# Designing a minibinder against Xanthomonas spore-associated protein A

The binder covers a face of β-strands on spore-associated protein A, where hydrophobic side chains lie between charged patches and beside a tryptophan-bearing loop.

Target sequence: MLFGLFGLAHAGAARADGCGGNLIDQKPVSIAGERVGELQLYYNSGNGKNCAVFAHLGSTRGKPLVTSVEVYVCKPNRTNCGVWQWDPWWDRDDGTYAYQAGPVRIDGRDKCVQAMGYLDYKGQTGVAVSGVHCR

Starting binder sequence: DELERKVNEIVDEAVKELRKRKPISDELVRKAVINVKLDLQDLVGELDVDLSDDDYNEALNRVKEKLKKQ

This is the structural model for those sequences.
């Protein structure tokens, strides 16, 4: 009988399924003066994909909290993707997570991409929004 | 003041847009909150002012609170 011990081997440190490629943007979230999460956006020139993770930091590491990360292709010539007019090409991971949401991935070749992260903690909502990154 | 009035306008517009989109799912609330953050960043840039992280977070929470009051 398999017990759920696989996750416990990593209880002392954050374990993230990371993105490949190079980090191109990093946006922290602070709630009540503490940095409690961080949006990370990567680009892998080998496969042309952007990849995003929203990681818990500090007091939120190990706490199951509503956590979300999303990555979108922006329409051409936009410096801000705008939530109501996003291109249908997107990827999202949202749930109640202890360490991170994501990774999420999208083809970024010849595209502009933006990522967003979201965290509920202590009755407040923290949001991180990356810059727009174009190839 | 003028900044607070404009912040309230951004929040109120987001709530108005959510109420047009029944049923209001958690996904729609998240998208509206993200859009408010984006609009506030544009406002800060236009007015050449600063908002603290706590100021942003409070404005985002107003969206959720106004939806509860219906």
């Amino acid at each position: 009988m398999l017990f759920g011990l696989f996750g416990l081997a990593h209880a002392g440190a954050a374990r993230a399924d990371g993105c490949g490629g190079n980090l191109i943007d990093q946006k922290p979230v602070s709630i009540a003066g503490e940095r409690v999460g961080e949006l990370q956006l990567y680009y892998n020139s080998g496969n042309g994909k952007n990849c995003a993770v929203f990681a818990h930091l500090g007091s939120t590491r190990g706490k199951p909290l509503v956590t979300s990360v999303e990555v979108y292709v922006c329409k051409p010539n936009r410096t801000n993707c705008g939530v109501w007019q996003w291109d249908p090409w997107w990827d999202r991971d949202d749930g109640t997570y202890a360490y991170q949401a994501g990774p999420v991935r999208i083809d970024g070749r010849d595209k502009c991409v933006q990522a967003m992260g979201y965290l509920d903690y202590k009755g407040q909502t923290g949001v991180a929004v990356s810059g727009v990154h174009c190839r | 003041d003028e900044l607070e009035r404009k912040v309230n306008e951004i929040v109120d517009e987001a709530v108005k847009e959510l109420r047009k989109r029944k049923p209001i799912s958690d996904e729609l609330v998240r998208k509206a909150v993200i859009n408010v953050k984006l609009d506030l960043q544009d406002l800060v840039g236009e007015l050449d002012v600063d908002l603290s992280d706590d100021d942003y977070n409070e404005a985002l929470n107003r969206v959720k609170e106004k939806l509860k009051k219906q």

The 70-residue binder lays helix 2 across target Trp84, Met116, Tyr118 and Val127, while helix 3 reaches target Ser30, Asp120 and Thr125. All structures and effects on binding described here are computed predictions, not laboratory measurements. Each candidate is compared with the parent sequence, the best design up to that point.

## 1. R21H and N35S

Together, R21H and N35S are predicted to improve binding. Binder loop residue 21 moves from target Trp84 to Trp86. On helix 2, Ser35 gives up contact with target Val83 but hydrogen-bonds to Trp84, possibly seating the tryptophan loop better. Both changes are carried forward.

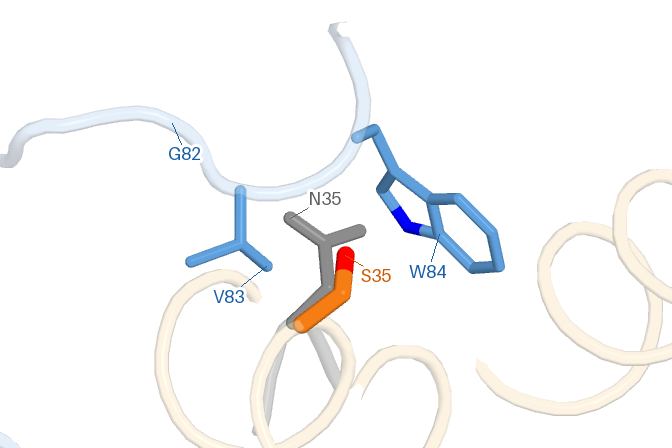
N35S beside target Val83 and Trp84, with the old side chain gray, the new one orange and target residues blue. Dashes in these pictures mark polar contacts in a single prediction; the discussion ignores those that don't recur across predictions.

## 2. L28V, D42Y and N57D

Predicted binding is much weaker with L28V, D42Y and N57D. In the parent sequence, these positions respectively touch target Trp86 and hydrogen-bond to Asn80 and the Ser30 backbone. The candidate cannot be placed reliably, so its own contacts are unknown.

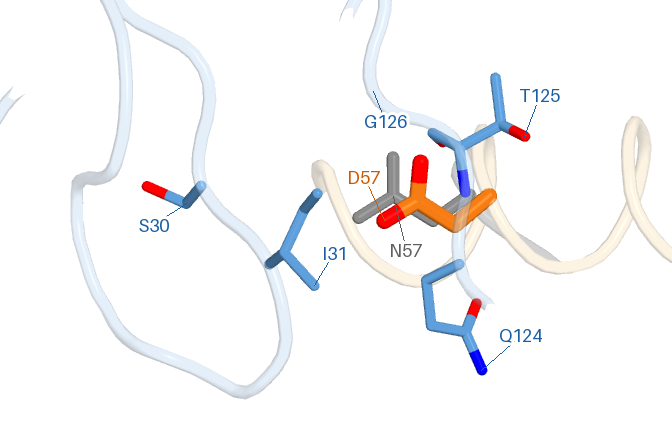
N57D overlaid on the parent pose, near target Ser30 and Thr125.

## 3. V33T and N57Q

The calculation strongly disfavors V33T with N57Q, finding no dependable binding arrangement. Binder Val33 rests against target Tyr118, where threonine might bury an unpaired hydroxyl. N57Q lengthens the side chain that bonds to target Ser30, but its separate effect is unknown.

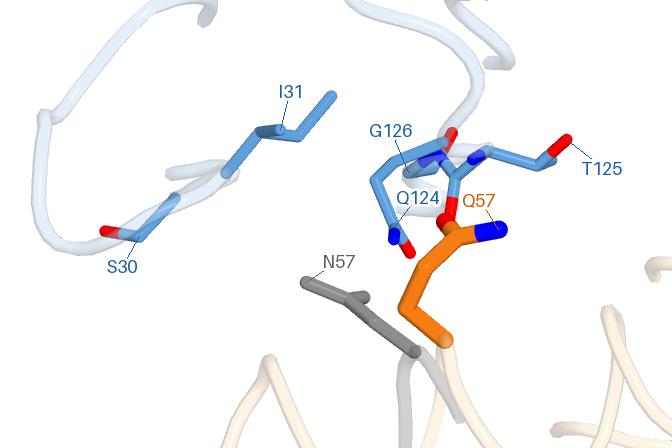
N57Q overlaid on the parent pose, near target Ser30, Gln124 and Thr125.

## 4. R30E, A32V and L60A

R30E, A32V and L60A are expected to reduce affinity greatly, and the docking becomes uncertain. Binder Arg30 forms a salt bridge with target Asp94, which glutamate would probably repel. The other changes add bulk against target Trp84 and remove it from Val127.

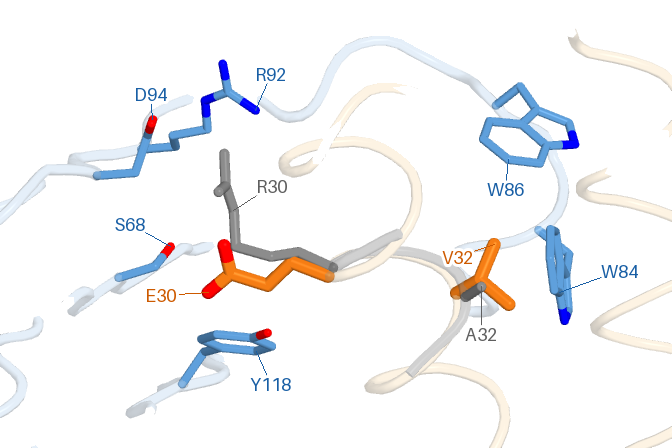
R30E and A32V overlaid on the parent pose, near target Trp84, Asp94 and Tyr118.

## 5. E27R, Q41N and D42N

Combining E27R, Q41N and D42N is computed to be highly unfavorable. No trustworthy pose emerges, but E27R would turn a salt bridge with target Arg92 into a meeting of like charges. In the parent sequence, Gln41 only grazes target Val129, and Asp42 hydrogen-bonds to target Asn80.

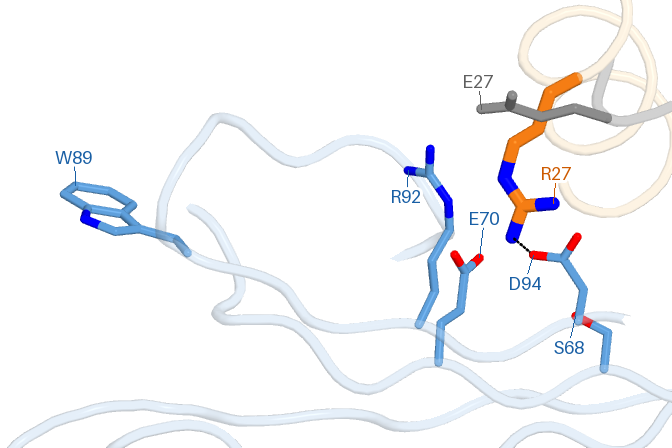
E27R near target Glu70, Arg92 and Asp94.

## 6. V33T and L60F

V33T with L60F is predicted to impair binding severely. The original side chains cover target Tyr118 and Val127, and the new ones cannot be located with confidence. Both candidates containing V33T fare badly, casting suspicion on a polar group there without isolating it.

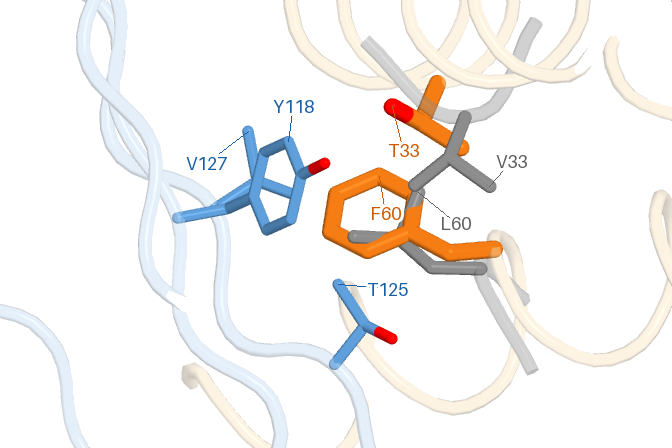
V33T and L60F near target Tyr118, Thr125 and Val127.

## 7. K31R and N57Q

With K31R and N57Q, predicted binding is far weaker. Binder Lys31 touches target Trp86, and binder Asn57 bonds to the target's Ser30 backbone. Both changes are conservative, and without a reliable structure the contacts do not explain the loss.

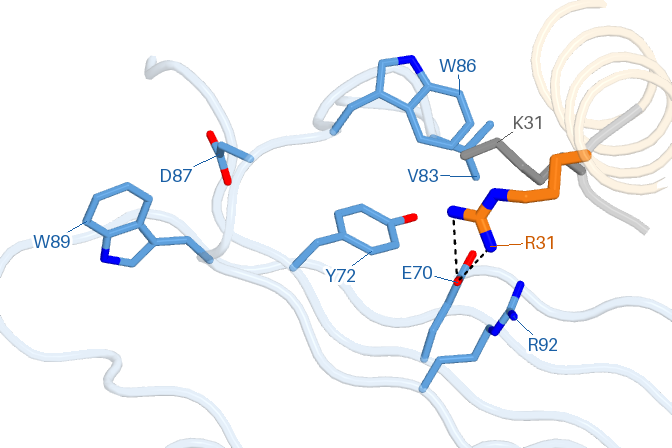
K31R near target Glu70, Trp86 and Arg92.

## 8. D39H, D42K and N61F

D39H, D42K and N61F are heavily disfavored by the calculation, leaving the pose unresolved. Binder Asp39 has no consistent partner, whereas Asp42 hydrogen-bonds to target Asn80 and Asn61 touches target Gln124. Lysine cannot accept a hydrogen bond as aspartate does, which may contribute.

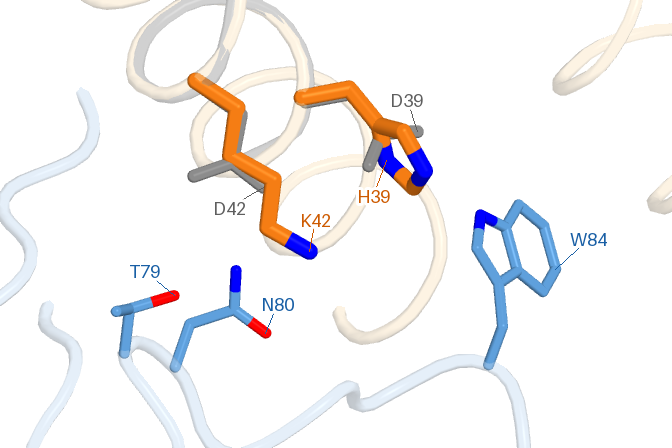
D39H and D42K overlaid on the parent pose, near target Thr79, Asn80 and Trp84.

## 9. N57Q and L60F

N57Q with L60F is expected to enhance affinity greatly. Binder residue 57 leaves target Ser30 to lie against Gln124 and Thr125, hydrogen-bonding to the latter's backbone. Binder Phe60 covers target Thr125 as well as Val127. The larger side chains seem to fit helix 3 more closely to this strand.

Elsewhere, binder His21 gains contact with target Trp84 as Ser35 loses it, and binder Glu27 approaches target Asp94. Both changes appeared in disfavored candidates, so the accompanying changes evidently matter. This candidate becomes the parent sequence.

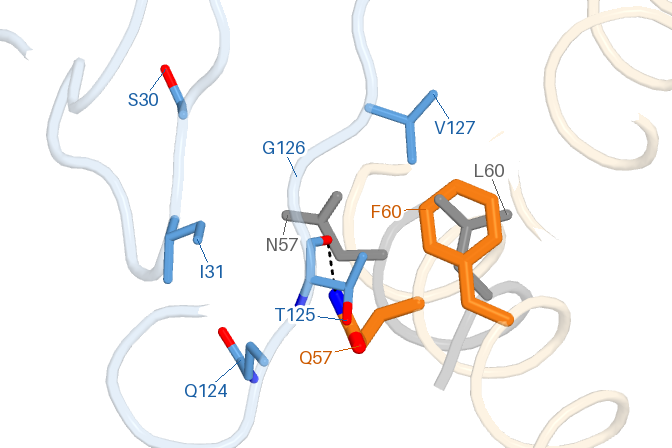
N57Q and L60F near target Ser30, Gln124, Thr125 and Val127.

## 10. Q57E and F60L

Q57E and F60L are computed to be very unfavorable, with no credible placement on the target. Glutamate lacks the amide donor that may bond to target Thr125, and returning to leucine probably uncovers that same residue.

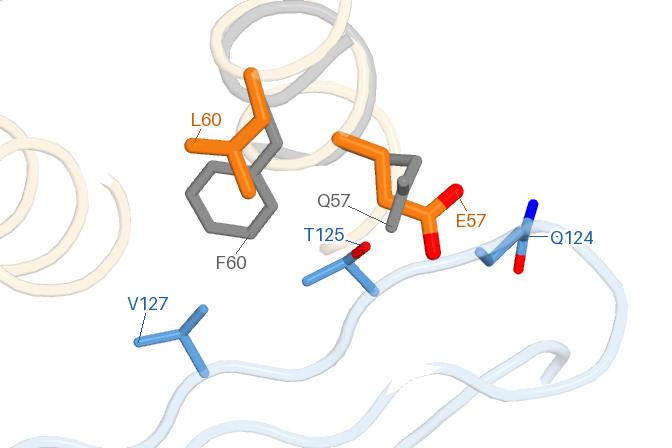
Q57E and F60L overlaid on the parent pose, near target Gln124, Thr125 and Val127.

## 11. L18F, L38M and K64E

Predicted binding weakens sharply with L18F, L38M and K64E. Binder residue 18 still touches target Trp84, but Met38 loses leucine's contacts with target Gly82 and Met116. Binder Glu64 forfeits hydrogen bonds to target Tyr118 and Thr125 and a salt bridge with Asp120, plausibly the largest cost.

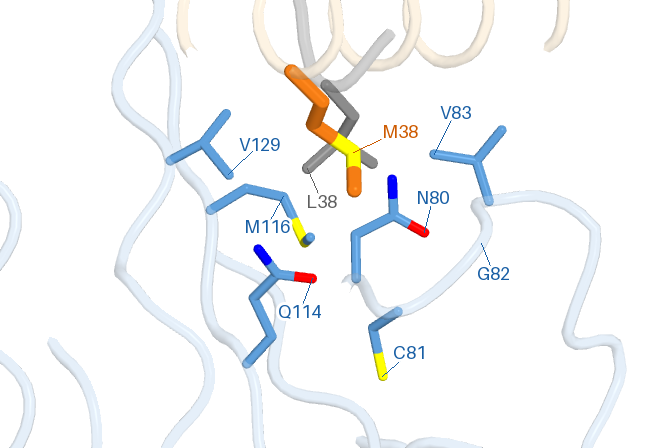
L38M near target Asn80, Gly82, Met116 and Val129.

## 12. R30V, I34L and K64Y

R30V, I34L and K64Y are expected to reduce affinity substantially. The new contacts are uncertain, but neither valine nor tyrosine can keep the salt bridges to target Asp94 and Asp120. I34L also reshapes the side chain lying on target Val83, Met116 and Tyr118.

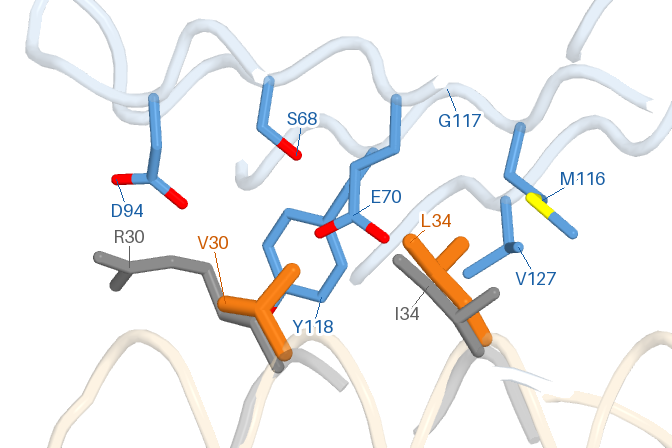
R30V and I34L overlaid on the parent pose, near target Asp94, Met116 and Tyr118.

## 13. E27V and L38F

The calculation disfavors E27V with L38F. Binder Val27 touches target Arg92 but cannot form the salt bridge. Binder Phe38 trades target Gly82 and Met116 for Val83, while binder Asp39 and Asp42 lose hydrogen bonds to target Asn80 and Thr79, respectively. The ring may be too bulky here.

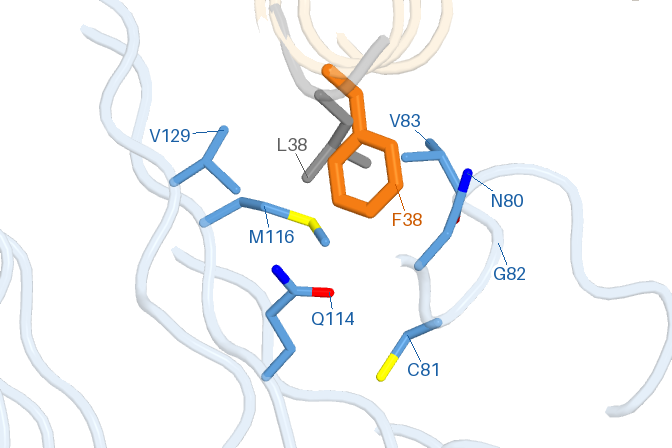
L38F near target Asn80, Val83, Met116 and Val129.

## 14. L18I, K31R and K37A

L18I, K31R and K37A are predicted to improve binding. On helix 1, Ile18 stays against target Trp84. Binder Arg31 keeps contact with target Val83 and Trp84 and leans on Arg92, but loses lysine's salt bridge to Glu70 and hydrogen bonds to Tyr72 and Val83. Binder Ala37 touches target Val127 without the former backbone bond.

Binder Ser35 regains target Trp84, while binder Glu27 loses its salt bridge. With so many polar contacts gone, the gain has no obvious explanation. All three changes enter the parent sequence.

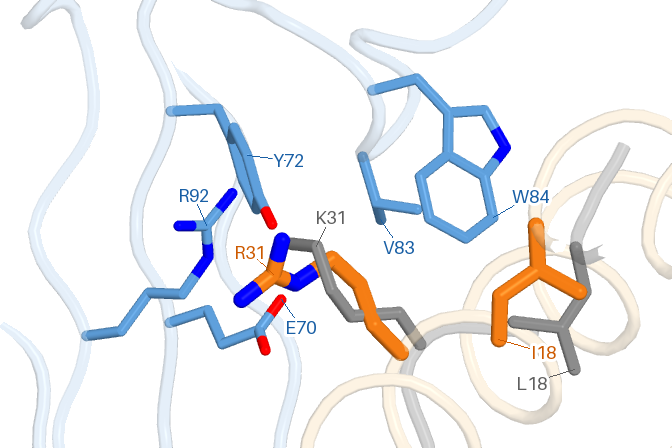
L18I and K31R near target Glu70, Val83, Trp84 and Arg92.

## 15. H21M, L38W and K64L

H21M, L38W and K64L are computed to be strongly unfavorable, and the complex is poorly defined. Tryptophan may overfill leucine's site beside target Met116 and Val129, while K64L removes the charge paired with target Asp120. H21M alters the contact with target Trp86.

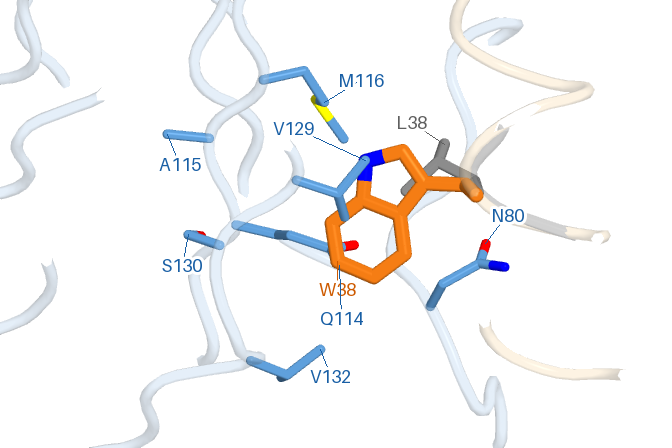
L38W overlaid on the parent pose, near target Asn80, Met116 and Val129.

## 16. R31G and F60W

With R31G and F60W, predicted binding is much weaker and no convincing pose results. Glycine removes the side chain touching target Val83, Trp84 and Arg92 and may destabilize helix 2. Tryptophan may fit target Thr125 and Val127 less well than phenylalanine.

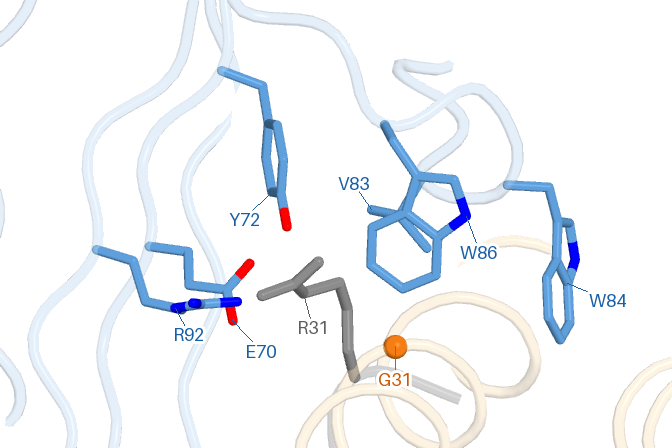
R31G near target Val83, Trp84 and Arg92.

## The final design and the target's preferences

Candidate 14 is the best overall, with far stronger predicted binding than the start and a confidently modelled interface. It carries L18I, R21H, K31R, N35S, K37A, N57Q and L60F.

Final sequence: DELERKVNEIVDEAVKEIRKHKPISDELVRRAVISVALDLQDLVGELDVDLSDDDYQEAFNRVKEKLKKQ

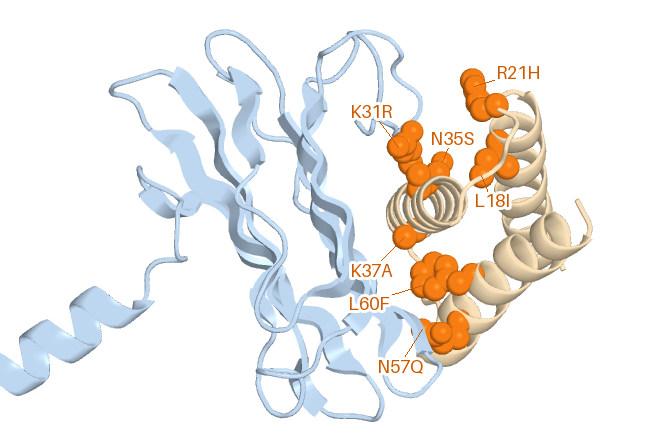
The final complex, with the target pale blue, the binder pale orange and side chains that differ from the start as orange spheres.

Because changes always come in groups, preferences at single positions are inferences. The predictions favor a hydrophobic center on helix 2, with Val33, Ile34, Ala37 and Leu38 over target Met116, Tyr118, Val127 and Val129. On helix 3, they favor a neutral amide at 57 together with phenylalanine at 60, both against target Thr125.

Around this center, the favored designs pair binder Arg30 and Lys64 with target Asp94 and Asp120, and binder Asp42 with target Asn80. In the final model, binder Ile18, Arg31 and the small Ala32 and Ser35 surround target Trp84, while binder His21 meets target Trp86.

The predictions argue against combinations that remove the positive charge at binder position 30 or 64, or that place an acid at 57, threonine at 33, glycine at 31, or methionine or an aromatic ring at 38.